# Side-chain recognition between a nanobody and a DUF1579 domain-containing protein

Target, a DUF1579 domain-containing protein: MSDFIETLVSGGKSPELPEEYDYFGKLIGSWKLDYVDRNLSCSVEGEWIFSWVLEGMAIQDVIILPARKARTDITHPLTEYGTSLRVYNPHTHAWDVAYGYTGKIFRLEAKKQNDMIVLTNVDDDRRKWVFVTIEDDYFHWQNITVQDDGEWYVNADIYATRA

Starting nanobody: QLQLVESGGGLVQAGGSLRLSCTASGRIYFVGWFRQGPGKEREFVASILWDVGITYYADSVKGRFTISRDNAKNTLYLQMNSLKSEDTAVYYCAKLKGIGFSGKEYDVSDVDVWGKGTRVTVSS

Predicted structure:
């Protein structure tokens, strides 16, 4: 294992992270995704892998669409290969999230709302990524655009099970 | 094969208005406008989710440009008001791949099908 990986990855959550703000700890591990795009009316299988990093004060993940075994020379229209760094901010009692992929970075703030974890894009608060429910062996996630009347429009769903 | 045909380009004085049209030969879900100014790369202008009418705009055109669609005519519009010399460009209608996981900022790599373009020249 490279020195970079050994210094990045942590074996668990830091005791310094308050339990009430452990929004993402149940996500640790590897997940098989069913990504369902409502705009295109199609779906693709994917992967999402989460780990504690930075001495257990942060979580980093990699999302892969389509799943590695199904990737081909011709890119699927729903193709994604990206990473998030999720850092707890004790001054705001929220998580700062940076999502990166080829040529782009998005910043989001994660807060708990109505038993969901809601990530709001800091540059466009109409755009939300929502963990609707997180269980030991299952989670449900949605890509949301907030409409002018305040209603949430679902662009896509992820249904995830442990790999 | 999906075809996108733009029209409505022309010469206009600064401060003026133009409306661009784009007619599609088939079903589109996510469609928009890009432009390429002299000596520049193509850049995003505006897009719309066809079925629900949710719109997205580049910062440089917010408040001046309005994207809309007419489902009966299968036609996309770009109303351009308060035009500036920096709006001079070839404007392209484009079918986008979709929002995807990230809901990304839009660039040329997110385009599935391009139109042939229509030229807009804004004179000072």
């Amino acid at each position: 294992m490279s020195d970079f990986i050994e210094t990045l990855v942590s074996g668990g959550k830091s005791p310094e992270l308050p339990e009430e703000y452990d929004y993402f700890g149940k996500l640790i591990g590897s997940w098989k995704l069913d990504y369902v795009d409502r705009n295109l009316s199609c779906s693709v299988e994917g992967e999402w892998i989460f780990s504690w990093v930075l001495e257990g004060m942060a979580i980093q993940d990699v999302i892969i669409l389509p799943a590695r075994k199904a990737r081909t020379d011709i890119t699927h229209p729903l193709t994604e290969y990206g990473t998030s760094l999720r850092v707890y901010n004790p001054h705001t009692h929220a998580w700062d999230v940076a999502y990166g992929y080829t040529g782009k970075i998005f910043r989001l703030e994660a807060k708990k709302q109505n038993d969901m974890i809601v990530l709001t894009n800091v540059d466009d608060d109409r755009r939300k990524w929502v963990f609707v429910t997180i269980e030991d062996d299952y989670f449900h996630w949605q890509n949301i655009t907030v409409q002018d009347d305040g209603e949430w429009y679902v662009n896509a769903d992820i249904y995830a099970t442990r790999a | 094969q999906l075809q996108l045909v733009e029209s409505g380009g022309g010469l206009v004085q600064a401060g003026g208005s133009l409306r661009l049209s784009c007619t599609a030969s088939g079903r589109i879900y996510f469609v928009g406008w890009f432009r390429q100014g002299p000596g520049k790369e193509r850049e995003f202008v505006a897009s719309i989710l066809w079925d629900v009418g949710i719109t997205y705009y580049a910062d440089s055109v917010k408040g001046r440009f309005t994207i809309s669609r007419d489902n009966a005519k299968n036609t996309l519009y770009l109303q351009m008001n308060s035009l500036k010399s920096e709006d001079t460009a070839v404007y392209y209608c484009a079918k986008l791949k979709g929002i995807g996981f990230s809901g990304k900022e839009y660039d040329v790599s997110d385009v599935d099908v391009w139109g042939k373009g229509t030229r807009v020249t804004v004179s000072s």

The site lies mostly on the target's strands. Nonpolar and aromatic residues, including W48, I63, Y99, W129, W141 and I158, surround binder F101, and the target also offers the charges of E80, K104 and R127. Numbering is sequential along each chain, not by an antibody scheme.

All structures and binding outcomes here are computed; none is measured. Each trial applies one or more swaps to the reference, the best design so far.

## Trial 1: L49F+S102H

Predicted binding is far weaker with L49F+S102H. In the reference, L49 only grazes the target, while S102 hydrogen-bonds to target E80 amid aromatic rings. The variant cannot be placed reliably, and neither swap can be blamed alone.

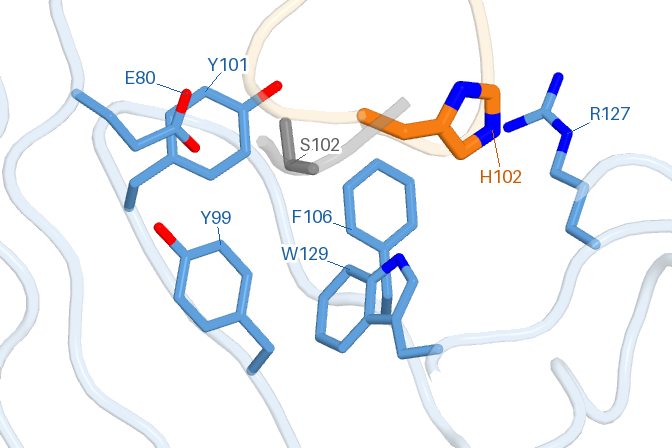
S102H overlaid on the reference pose near target E80, Y99, Y101 and F106, with the old side chain gray, the new orange and target residues blue. The close-ups each come from a single predicted structure, whose polar contacts are dashed; the text follows the consensus of the predictions, so the two can differ.

## Trial 2: E105V

E105V comes out ahead in the prediction and becomes the reference. Glutamate lies against target K104 and F106, with a backbone hydrogen bond to the lysine, whereas valine holds no lasting contact. The contacts do not explain the gain.

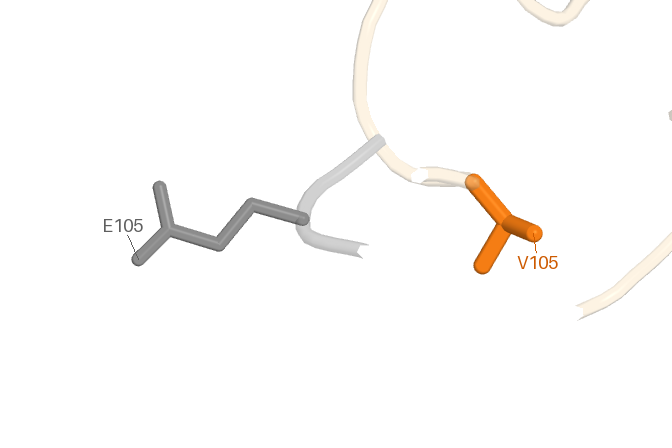
E105V, with the earlier binder overlaid on the new pose and no target residue near enough to draw.

## Trial 3: Y29V

Computed binding goes up with Y29V, which is carried forward. Tyrosine rests on target loop residues N39 and L40; valine here touches only N39. A compact side chain may fit this loop more easily.

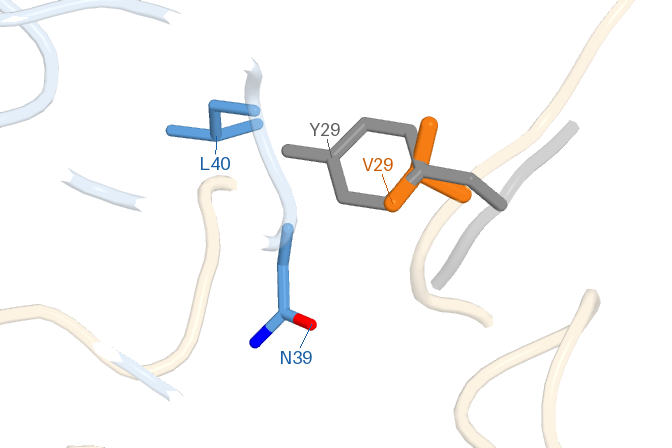
Y29V beside target N39 and L40.

## Trial 4: K104S

K104S leaves predicted binding about level, so the reference stands. The binder's lysine forms a salt bridge with target E80 and leans on target Y101. Serine instead hydrogen-bonds to the target's own K104, perhaps offsetting those losses.

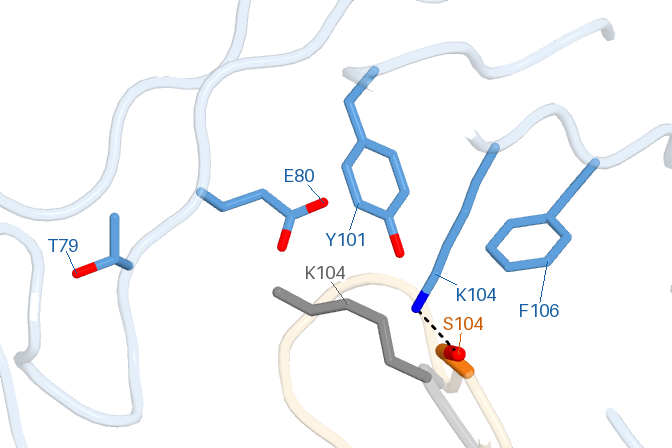
Binder K104S near target E80, Y101 and K104.

## Trial 5: V29Q

The modelled interaction gets weaker with V29Q. Glutamine only brushes target N39, where valine sits closely, and binder K104 loses its bridge to target E80. A flexible polar chain seems to settle less well here.

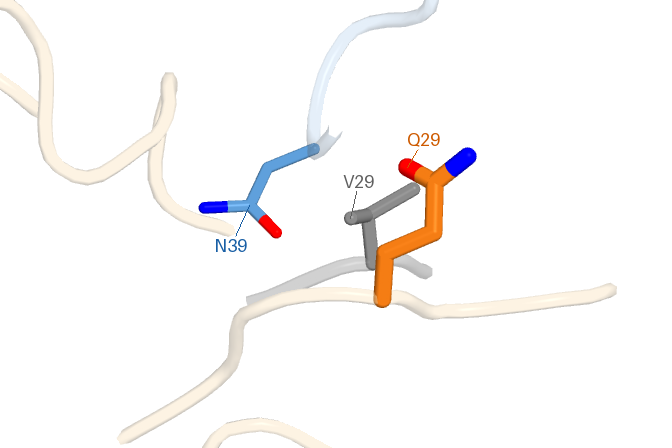
V29Q beside target N39.

## Trial 6: I99F

I99F is inferior by the score. Phenylalanine keeps the contact with target N155 and reaches R127, but binder S102 loses a backbone hydrogen bond to that arginine, and binder K104 leaves target E80 and Y101. The ring may displace the rest of its loop.

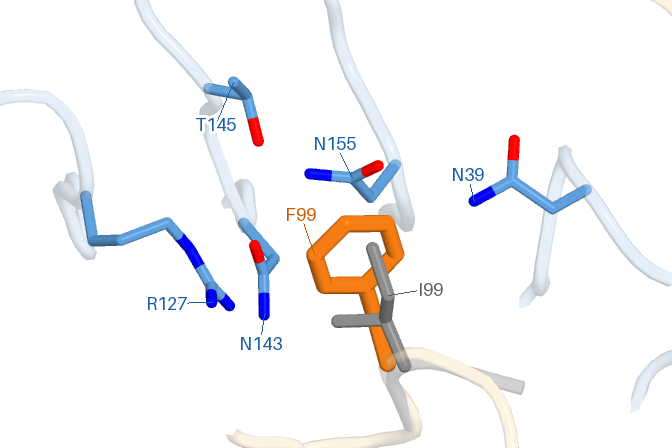
I99F near target R127 and N155.

## Trial 7: Y56F+Y106S

Predicted binding is stronger with Y56F+Y106S, and both swaps join the reference. F56 still lies against target T145, without the hydroxyl that bonded to it, and S106 gives up tyrosine's hydrogen bond to target D124. Elsewhere, binder F101 gains a backbone hydrogen bond to target W129, while S102 loses its bonds to target E80 and R127. Neither swap can be credited separately.

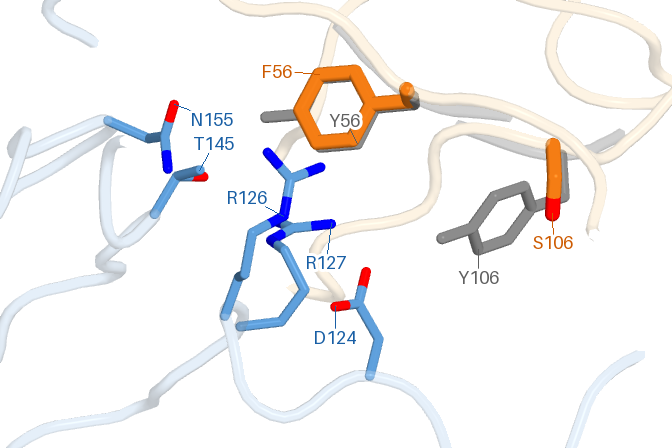
Y56F+Y106S with target D124, R127 and T145.

## Trial 8: S102W

Computed binding goes down sharply with S102W. Serine touches target Y101 and F106; tryptophan adds E80, Y99 and W129. Broader contact need not mean better fit: the indole may crowd the site or shield the E80 carboxylate from water.

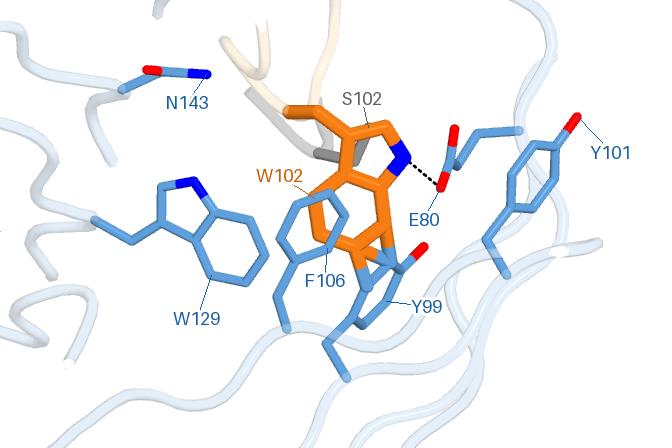
S102W among target E80, Y99, Y101, F106 and W129.

## Trial 9: F101S

F101S comes out far behind in the prediction. Phenylalanine nestles among target Y35, W48, I63, Y99, W129, W141 and I158, and with serine no dependable binding arrangement emerges. The ring probably anchors the interface by filling this largely hydrophobic pocket, which a small polar group cannot do.

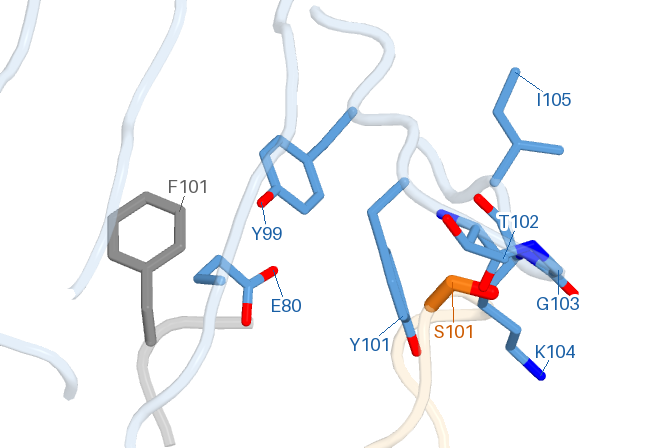
F101S overlaid on the reference pose, with target E80, Y99 and Y101.

## Trial 10: I99Y

With I99Y, the modelled interaction gets much weaker. Both residues touch target N155. Binder S102 regains its hydrogen bond to target E80, but F101 loses its backbone bond to target W129. As with phenylalanine, an aromatic ring here appears to disturb the neighbouring loop residues.

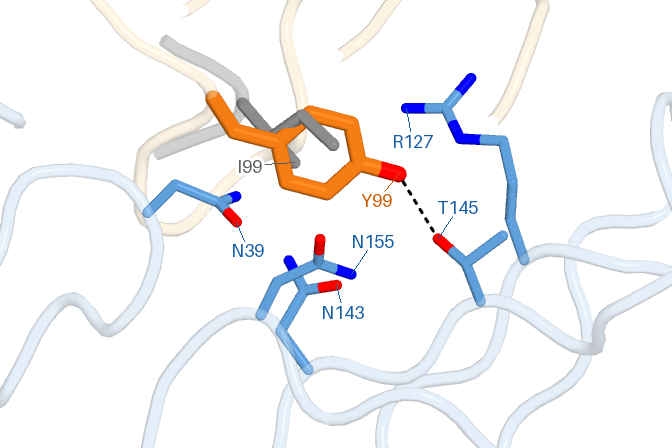
I99Y near target R127, N143 and N155.

## Trial 11: I54V

Predicted binding is weaker with I54V. Isoleucine spans target Q147 and Y153, whereas valine meets T145 and Q147 and misses the tyrosine. Binder D107 also loses its salt bridge to target K104. Isoleucine's extra carbon plausibly supplies the reach to cover this strand surface.

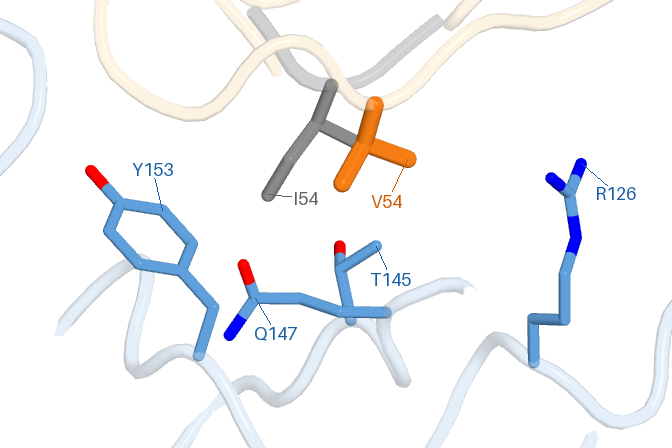
I54V against target T145, Q147 and Y153.

## Trial 12: D107K

D107K is far inferior by the score. Aspartate pairs with target K104, while lysine merely skims target T102. Reversing the charge probably turns attraction into repulsion, and binder F101 loses its backbone bond to target W129 as well.

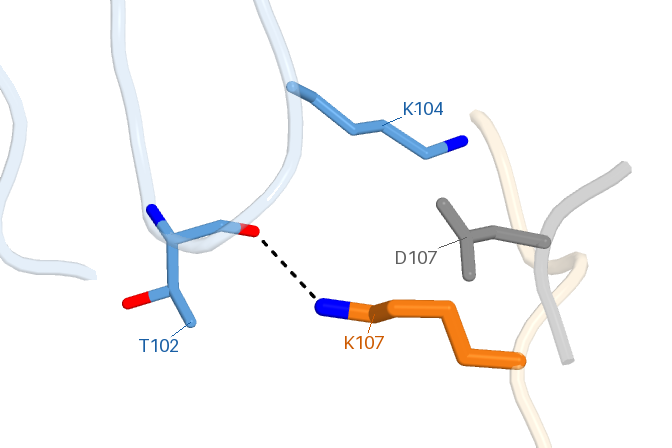
D107K near target T102 and K104.

## Trial 13: G100Y

G100Y sends computed binding steeply down. Glycine makes backbone hydrogen bonds to target Y35 and N143. Tyrosine reaches target P77 and keeps the N143 bond, but loses the one to Y35. Having no side chain may let glycine bring the backbone close beside the F101 anchor.

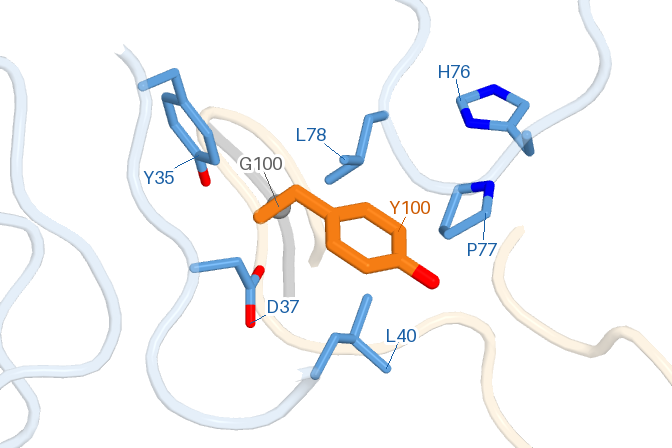
G100Y near target Y35, D37 and P77.

## Trial 14: V105D

The modelled interaction gets stronger with V105D, which becomes the reference. Valine scarcely reaches target R127; aspartate forms a salt bridge with it. Binder S102 recovers its hydrogen bond to target E80, although D107 loses its bridge to target K104. The original glutamate carried the same charge without pairing with R127, so placement seems to matter along with charge.

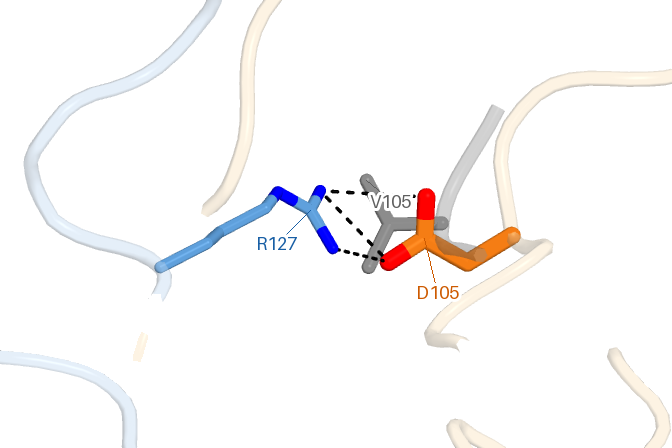
V105D beside target R127.

## Trial 15: K104S

On this reference, K104S comes out far behind in the prediction. Lysine lies along target Y101 and F106, while serine makes only glancing contact with target K104 and R127. The same swap was neutral in trial 4, where serine found a hydrogen bond. Here it finds none and gives up more aromatic contact, which may account for the difference.

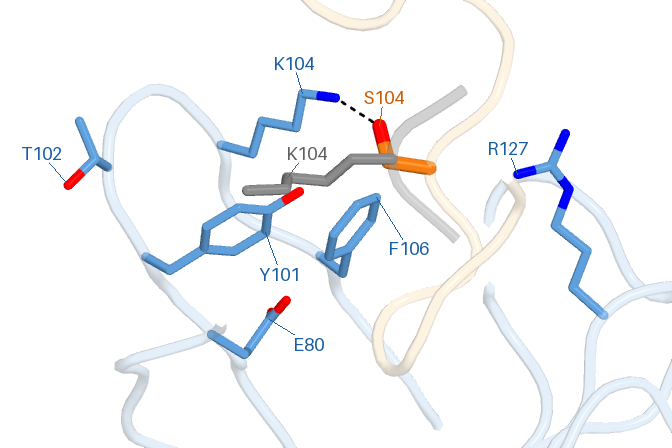
Binder K104S near target Y101, K104, F106 and R127.

## The final design

The best design is that of trial 14. It differs from the start by Y29V+Y56F+E105D+Y106S, and its predicted binding is far stronger.

Final nanobody: QLQLVESGGGLVQAGGSLRLSCTASGRIVFVGWFRQGPGKEREFVASILWDVGITFYADSVKGRFTISRDNAKNTLYLQMNSLKSEDTAVYYCAKLKGIGFSGKDSDVSDVDVWGKGTRVTVSS

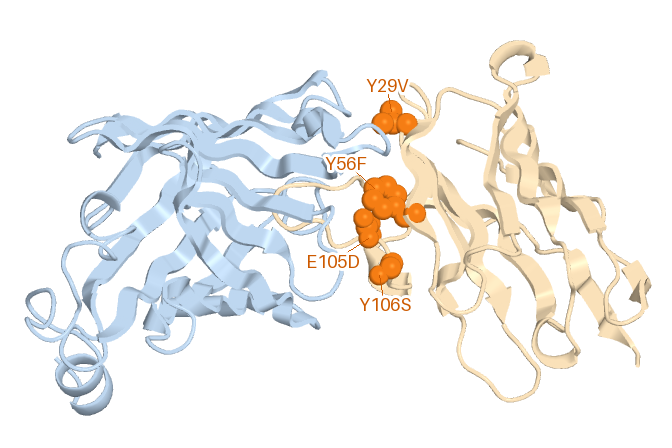
The final complex, with the target pale blue, the binder pale orange and side chains that differ from the start as orange spheres.

## What this target wants from a binder

The predictions favor an interface built on the binder loop from 99 to 105. Phenylalanine at 101 fills the hydrophobic pocket, flanked by glycine at 100 and a small serine at 102. Isoleucine suits 99, lysine at 104 covers target Y101 and F106, and aspartate at 105 pairs with target R127.

Around this core, they favor compact valine at 29, isoleucine at 54 reaching target Y153, and aspartate at 107. Binder F56 and S106 are supported only as a pair.

They disfavor aromatic bulk at binder positions 99, 100 and 102, serine at 101 or, in the final setting, at 104, and lysine at 107. Glutamine at 29 and valine at 54 also lower predicted binding.